The target is the protein component of ribonuclease P from Nitrosomonas: MFFIFRFAEIQSLPKNCRLHKASEFSAIINSKCQISGDLLQIYTKPNGLGYARLGLIVSKKFERHATRRNRIKRILRETFRRKRGRDKIKEMDWLIRLRRPMIKSESKGLVTEMQLIMLELSDVTINN

The starting binder is a nanobody of 112 residues: EVQLVESGGGLVQAGGSLRLSCVASGITIGNKFLAWYRQPPGNERDWVATISPRHALYADSVKGRFTVSRDNAKNTLYLQMNSLEPEDTATYYCWDQSRRIWGQGTLVTVSS

This is the structural model for those sequences.
């Protein structure tokens, strides 16, 4: 029996596809599957659920304004949905953390970095 | 001192090809995220392509026509540009994402 994620299913992300608990975040951060870029640190961990989950960390240390933190989170969530709508997202827990302050003009770089790091991590975890 | 130096720009007719080079010094490029941007005359810099160790991403306007690559032995980033169009006319810059530094740029002019 084969499970194929379609573009429409990924764009309609279930409510349970977000990480909520501090313990879930801690477990992923301690994972060995992680890559640090310029703007982002991205972690991944097997979850055994048959679908991908996403957690986001945008610290007040790096962006003090709540509306700007929410804008960054929205960019990252939309990138997650859009990029994986046509291809299967690795069925893992994904944690994406902003690791330094960013300026508005870096939004394109944020998206590109996220996509490339996730591709790099998918290569590592595909056959593990 | 870290430097990025672009070369290979010039005048080319529409439909032609050109290969740009970006030689890095003071850093090793083999495991970095590196990018090409371009600035059309009178306009802002636009993203063209980014390369990571095993992957590359392209702007929709250049996808299928441009290829980014690197040669670690020469510490050089390349942009192969095929099927050039007049709207590809711009100054092309390479960009080191981790250090946030630009090269000086190389001018590409595509005539019809």

Residues are numbered sequentially along each chain, not by an antibody scheme. Every structure here is a prediction, and so is every verdict on binding; nothing has been measured.

The site centres on a helical stretch of the target, from Lys108 to Asp123, with nearby loops around Asp38 and Arg100. Along the helix, hydrophobic Leu116, Ile117 and Leu119 lie between acidic Glu113, Glu120 and Asp123. The starting nanobody meets this surface with Phe33 in CDR1, Trp47 in the framework and much of CDR2, while Gln97 in CDR3 hydrogen-bonds to the target's Glu113. Both chains have an Arg100, and the binder's initially forms a salt bridge with the target's Asp38. Each variant is built on the working design, the best so far, and compared with it.

The first change is S52P, in CDR2, and computed binding goes down sharply. The binder's Ser52 sits against the target's Leu116 and Glu120 and hydrogen-bonds to the latter. With proline, the model finds no reliable placement for the nanobody. The rigid ring may force a backbone shape that this part of the loop cannot accommodate.

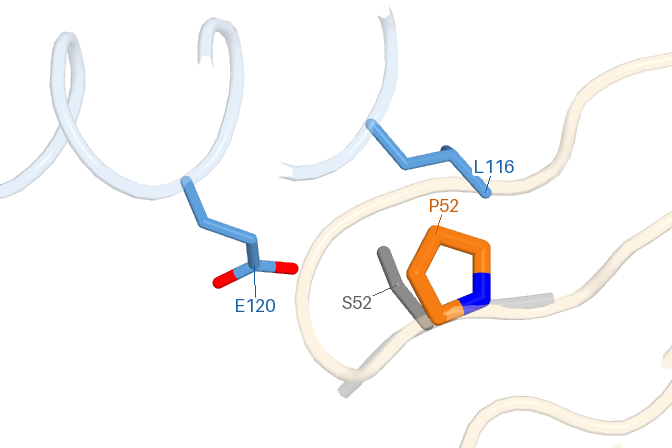
S52P, laid onto the earlier design's pose near the target's Leu116 and Glu120, with the old side chain gray, the new one orange and target residues blue. These views use one predicted model apiece and draw its polar contacts as dashes; the text counts only contacts that most of the models share.

With F33W, in CDR1, the nanobody is less likely to bind, by the model. Phe33 rests on the target's Leu116 and Ile117, an aromatic ring against aliphatic side chains. Tryptophan is also aromatic but larger, and the complex becomes uncertain, suggesting that shape matters here as well as hydrophobicity.

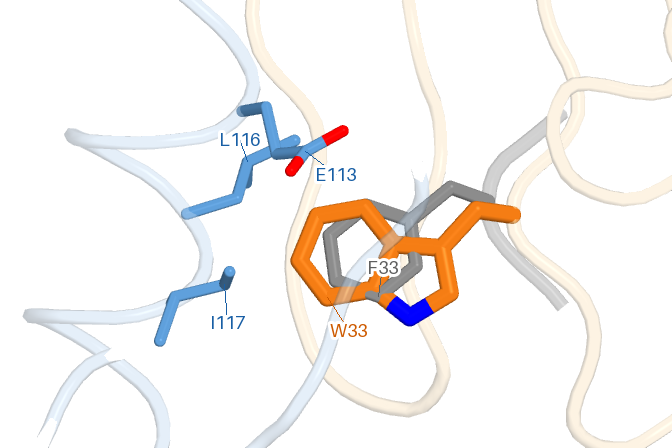
F33W beside the target's Glu113, Leu116 and Ile117.

T50V + S52R + L57T, all in CDR2, lowers computed binding by a wide margin. Each original residue touches the target's Leu116, with Ser52 also reaching Glu120, and Leu57 reaching Thr112 and Gln115. The variant has no dependable binding geometry. Arginine could crowd position 52 and threonine offers less nonpolar surface than leucine, but the effects cannot be separated.

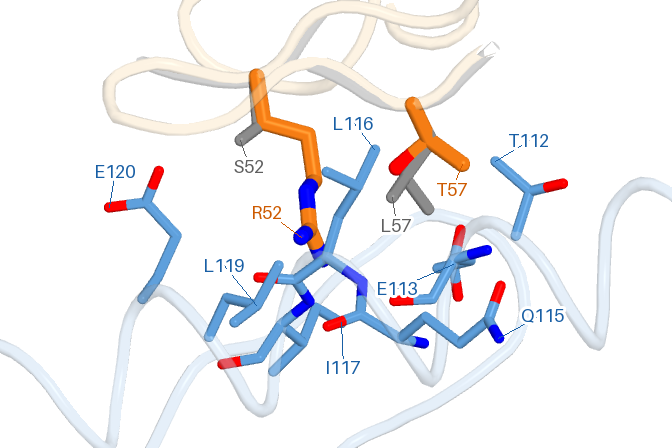
S52R and L57T laid onto the earlier design's pose, along the target helix from Thr112 to Glu120.

F33E makes binding much less likely in the model. The ring that covers the target's Leu116 and Ile117 gives way to a carboxylate, and no clear pose emerges. Burying charge against leucine and isoleucine is generally costly, and the target's acidic Glu113 and Glu120 may add repulsion.

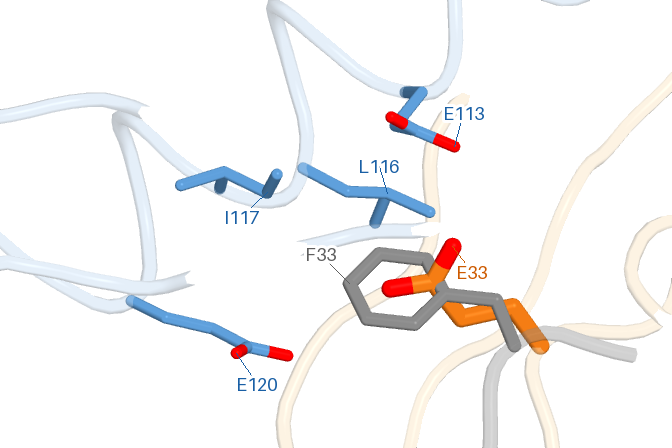
F33E among the target's Glu113, Leu116, Ile117 and Glu120.

P53G, in CDR2, sends computed binding up sharply. Pro53 leans on the target's Glu120, whereas glycine makes no consistent contact. The binder's Ser52 and Arg54 also lose their polar bonds to Glu120, while its Phe33 gains contact with the target's Gly37 and Glu113. Lost bonds hardly explain an improvement; one possibility is that a more flexible loop lets the whole nanobody settle better. This variant becomes the working design.

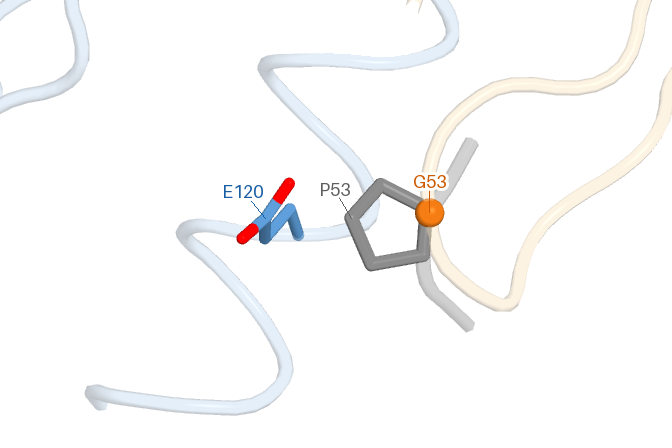
P53G next to the target's Glu120.

Next comes F33M, and computed binding falls steeply. In the working design, Phe33 spans the target's Gly37, Glu113, Leu116 and Ile117. Methionine keeps Glu113 and Leu116 but lets go of Gly37 and Ile117. A slender, flexible chain apparently cannot replace a flat ring, even though both are hydrophobic.

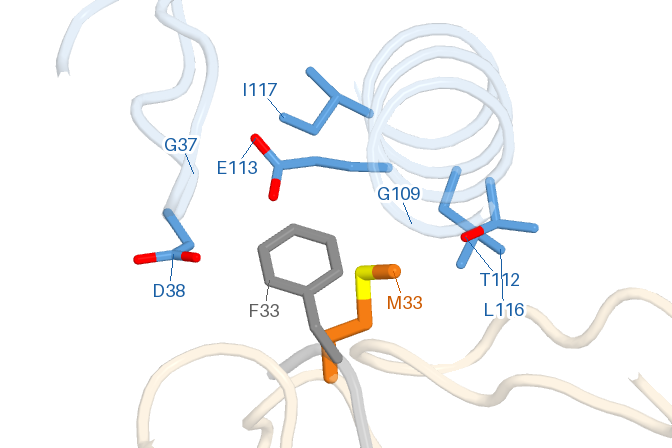
F33M with target residues including Gly37, Glu113, Leu116 and Ile117.

L57K leaves the nanobody far less likely to bind, by the model. Leu57, in CDR2, nestles against the target's Thr112, Gln115 and Leu116, and with lysine the placement becomes unreliable. Although the helix has several acids, these particular neighbours are uncharged, so lysine probably gives up a snug fit without finding a partner for its charge.

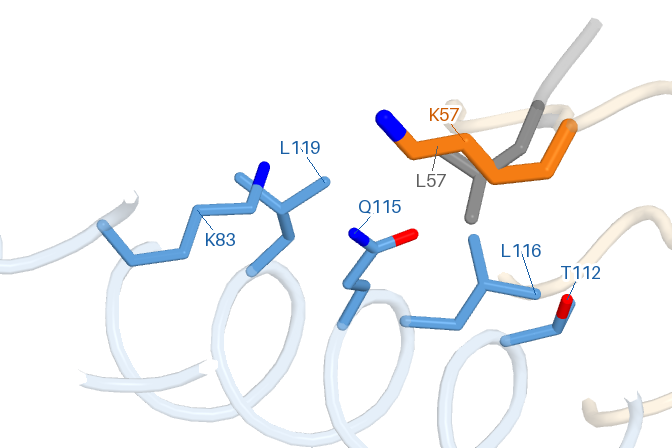
L57K near the target's Lys83, Thr112, Gln115, Leu116 and Leu119.

With R54K, in CDR2, computed binding stays about level. Arg54 forms a salt bridge with the target's Asp123, which lysine only grazes. Elsewhere, the binder's Lys32 gains a hydrogen bond to the backbone of the target's Ser36. Either this compensates, or the bridge matters little so long as a positive charge is nearby. The working design keeps arginine.

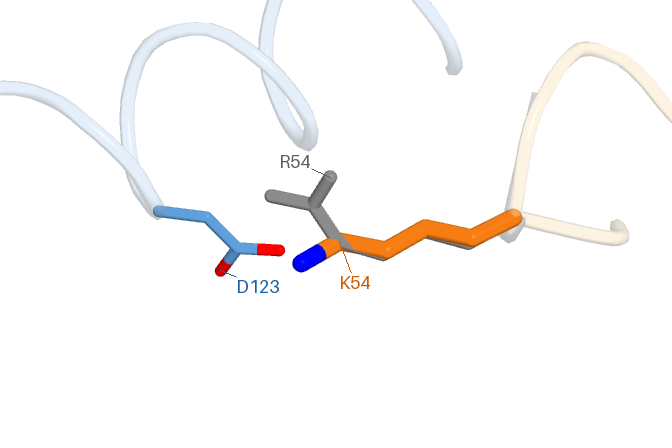
R54K beside the target's Asp123.

K32P + R54F + S98Y changes all three CDRs, and computed binding drops a long way. Lys32 and Arg54 form salt bridges with the target's Glu120 and Asp123, respectively. Pro32 has no regular partner, and Phe54 merely brushes Glu120. Tyr98, like the serine before it, makes only slight contact with the target's Asp38. Removing positive charge opposite the acidic end of the helix is a plausible cause, though no single change is isolated.

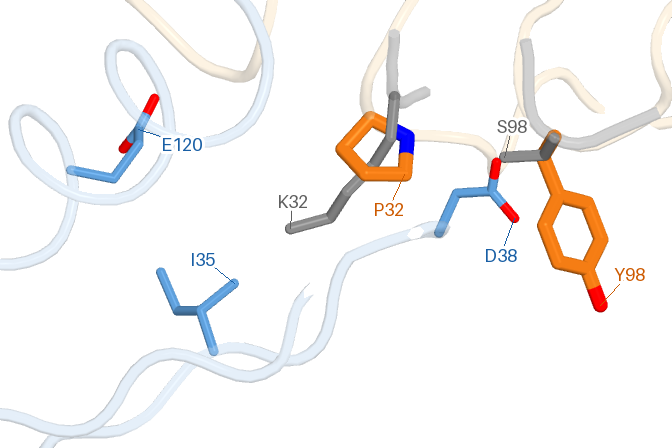
K32P and S98Y with the target's Ile35, Asp38 and Glu120.

For F33K + H55V + A56F, the model judges binding much less likely. The variant replaces Phe33, which covers the target's Leu116 and Ile117, and His55, which lies against Leu119 and Glu120 and hydrogen-bonds to Asp123. It also adds bulk where Ala56 only skims Leu116. No trustworthy pose results. Losing Phe33 fits the earlier variants, but the CDR2 changes may contribute too.

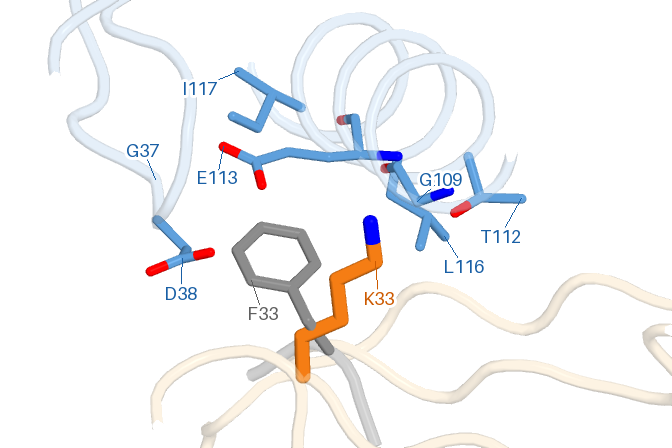
F33K laid onto the earlier design's pose, near the target's Gly37, Glu113, Leu116 and Ile117.

L57Y brings a large fall in computed binding. Where leucine fits against the target's Thr112, Gln115 and Leu116, tyrosine leaves the model unsure how the proteins meet. Taken with lysine, this suggests that the position suits a compact, branched hydrophobe better than a longer side chain with a polar tip.

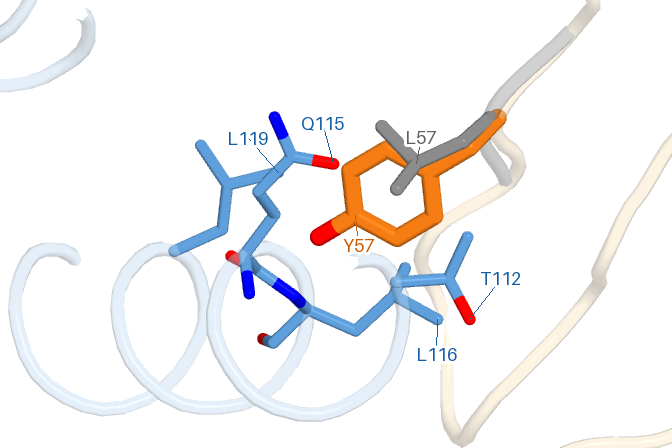
L57Y against the target's Thr112, Gln115, Leu116 and Leu119.

H55Y, in CDR2, raises computed binding. Like histidine, tyrosine lies against the target's Leu119 and Glu120 and hydrogen-bonds to Asp123, and it now also presses against Asp123 itself. A ring ending in a hydroxyl seems well matched to a spot where a leucine adjoins a carboxylate. Tyr55 joins Gly53 in the working design.

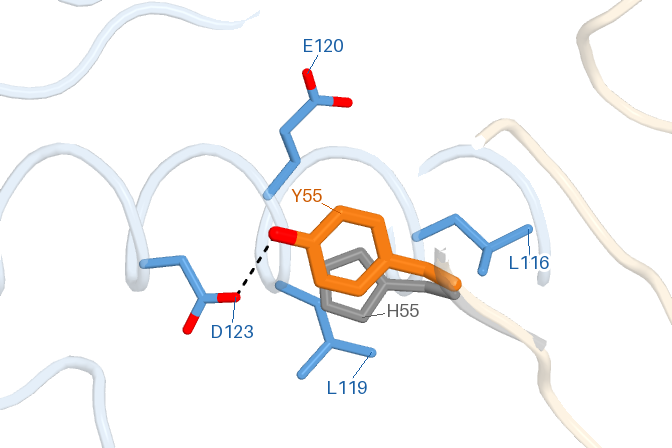
H55Y with the target's Leu116, Leu119, Glu120 and Asp123.

With N31R + S52G + S98G, the nanobody is more likely to bind, by the model. Position 31 makes no lasting contact before or after, and Gly52 lightly touches the target's Leu116 and Glu120, where serine brushed Leu116. Ser98 only grazed the target's Asp38, but Gly98 hydrogen-bonds through its backbone to the target's Asp38 and Arg100.

The binder's Gln97 also gains a backbone hydrogen bond to the target's Arg100, and Arg54 recovers its backbone hydrogen bond and salt bridge to Glu120. Meanwhile, Phe33 draws away from the target's Gly37 and Asp38, and Tyr55 loses its added contact with Asp123 while keeping the hydrogen bond. Glycine may let the loops approach more closely, but the credit belongs to the set, and all three changes are carried forward.

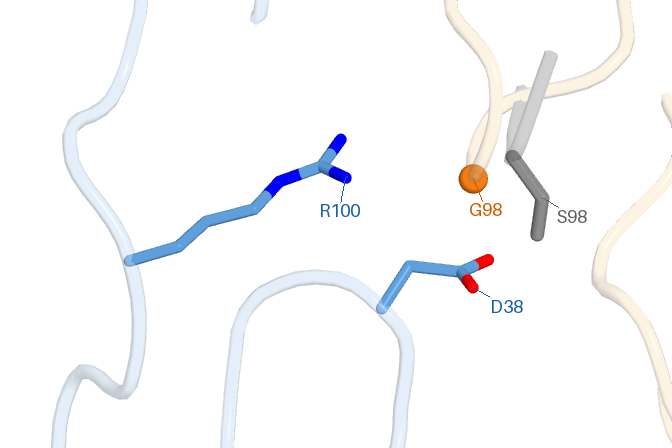
S98G beside the target's Asp38 and Arg100.

R100E, in CDR3, cuts computed binding severely. In the working design, the binder's Arg100 lies along the target's Ile103 and Glu106, forms a salt bridge with Glu106 and hydrogen-bonds to the backbone of Pro101. It also sits close to the target's Arg100, a like charge. Glutamate might seem to relieve that repulsion, but it would face Glu106 instead, and the model cannot settle on a pose.

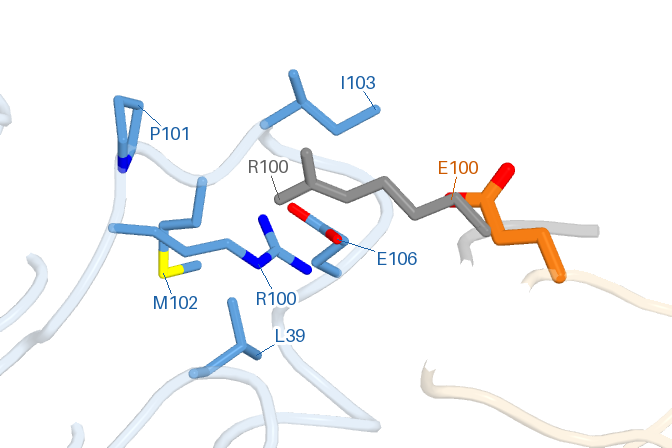
R100E near the target's Leu39, Arg100, Pro101, Ile103 and Glu106.

T50F + Y55W + W95Y makes the nanobody far less likely to bind in the model. Thr50 touches the target's Leu116, Tyr55 covers Leu119 and Glu120 while bonding to Asp123, and Trp95 just reaches Glu106. The variant cannot be placed with confidence. Extra bulk at 50 and loss of the hydroxyl at 55 are both possible causes, neither tested alone.

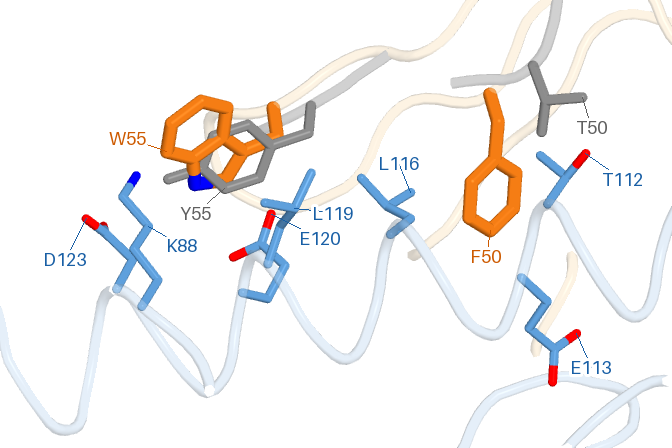
Y55W and T50F with target residues including Thr112, Leu116, Leu119, Glu120 and Asp123.

Under R100N, computed binding goes down substantially. Short, neutral asparagine only brushes the target's Ile103, giving up arginine's bonds to Pro101 and Glu106. The binder's Gln97 and Gly98 also lose their backbone hydrogen bonds to the target's Arg100. New contacts from the binder's Tyr55 to Asp123 and Trp95 to Gly109 do not make up for this. The arginine appears to hold its CDR3 neighbours in position.

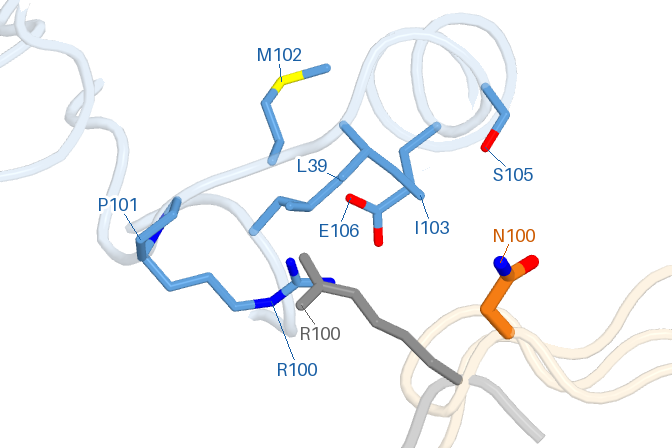
R100N with the target loop from Arg100 to Glu106.

F33W, now made in the current working design, again lowers computed binding. Phenylalanine contacts the target's Glu113, Leu116 and Ile117. Tryptophan keeps Glu113 and Ile117 and reaches Gly37, but loses Leu116. The larger ring seems to sit off the centre of the hydrophobic patch.

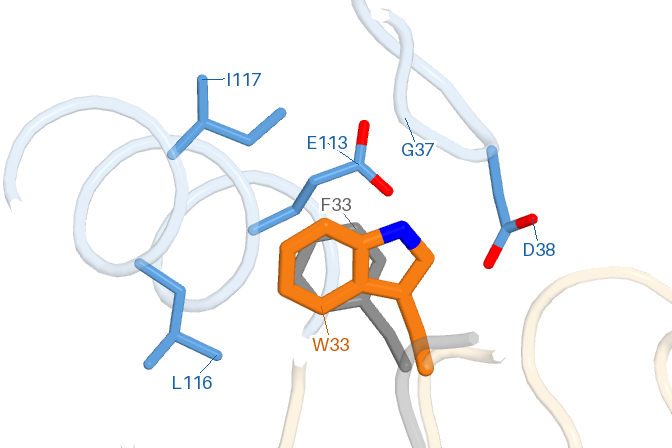
F33W among the target's Gly37, Asp38, Glu113, Leu116 and Ile117.

After T50Q + G53S + R54Y, binding is much less likely, by the model. In the working design, Thr50 rests on the target's Leu116, Gly53 skims Glu120, and Arg54 forms salt bridges with Glu120 and Asp123 as well as a backbone hydrogen bond to Glu120. No convincing complex is predicted for the variant. Lost charge, reduced flexibility and a longer polar group beside Leu116 could each play a part.

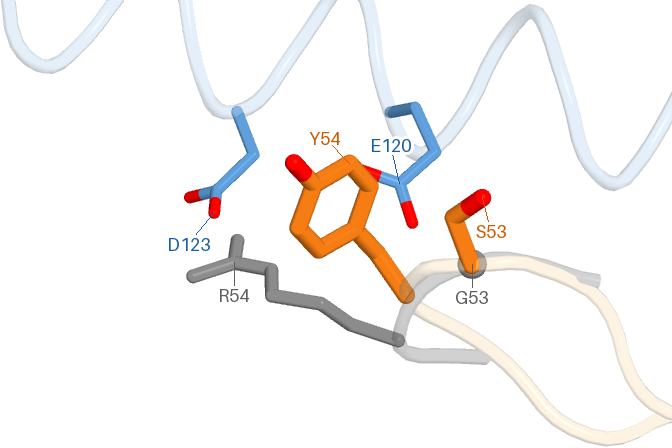
R54Y and G53S laid onto the earlier design's pose, near the target's Glu120 and Asp123.

R100P takes computed binding far down. Proline keeps none of arginine's contacts with the target's Pro101, Ile103 and Glu106, and the binder's Gln97 and Gly98 again lose their backbone bonds to the target's Arg100. Phe33 regains the target's Gly37, to little avail. Together with glutamate and asparagine, this points to a need for length and positive charge at this position.

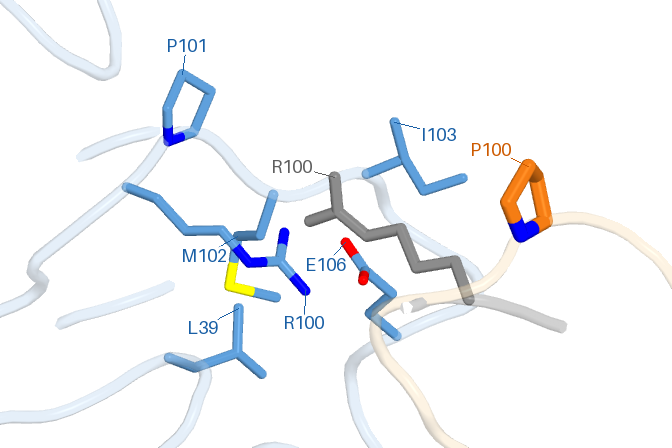
R100P near the target's Leu39, Arg100, Pro101, Ile103 and Glu106.

The best design overall carries N31R + S52G + P53G + H55Y + S98G. By the model, it is far more likely to bind than the starting nanobody, and its interface is confidently predicted.

Its sequence is: EVQLVESGGGLVQAGGSLRLSCVASGITIGRKFLAWYRQPPGNERDWVATIGGRYALYADSVKGRFTVSRDNAKNTLYLQMNSLEPEDTATYYCWDQGRRIWGQGTLVTVSS

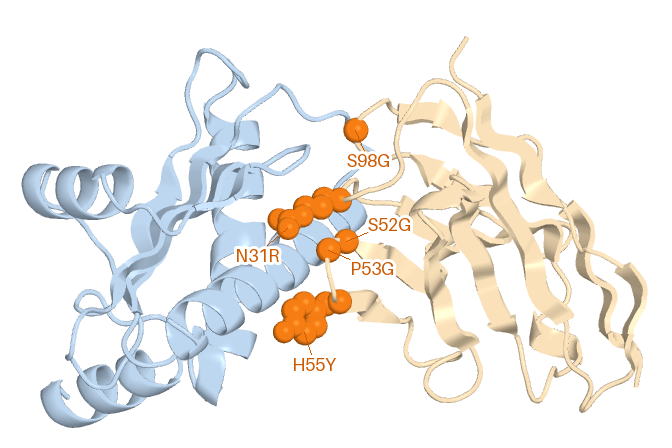
The whole final complex, with the target pale blue, the binder pale orange and the side chains that differ from the start as orange spheres.

For this target, the predictions favor a closely fitted cover over Leu116 and its neighbours. The binder's Phe33 and Leu57 provide it, alongside Thr50 and Trp47, although Thr50 is never changed alone and Trp47 is never changed. Phenylalanine at 33 outperforms larger, more flexible and charged replacements, and leucine at 57 outperforms lysine and tyrosine.

Around that core, the predictions favor partners for the target's acids: tyrosine at binder position 55 for Asp123, a positive side chain at 54 near Glu120 and Asp123, and arginine at 100 for Glu106, despite the like charge nearby. Gln97, also untested, keeps its hydrogen bond to the target's Glu113. Glycine is favored at 53, and also at 52 and 98 as a set with Arg31, with the CDR3 backbone bonding to the target's Asp38 and Arg100. The changes to avoid, by the model, are charge or extra bulk against the hydrophobic patch, proline at 52, and a short or acidic side chain in place of the binder's Arg100.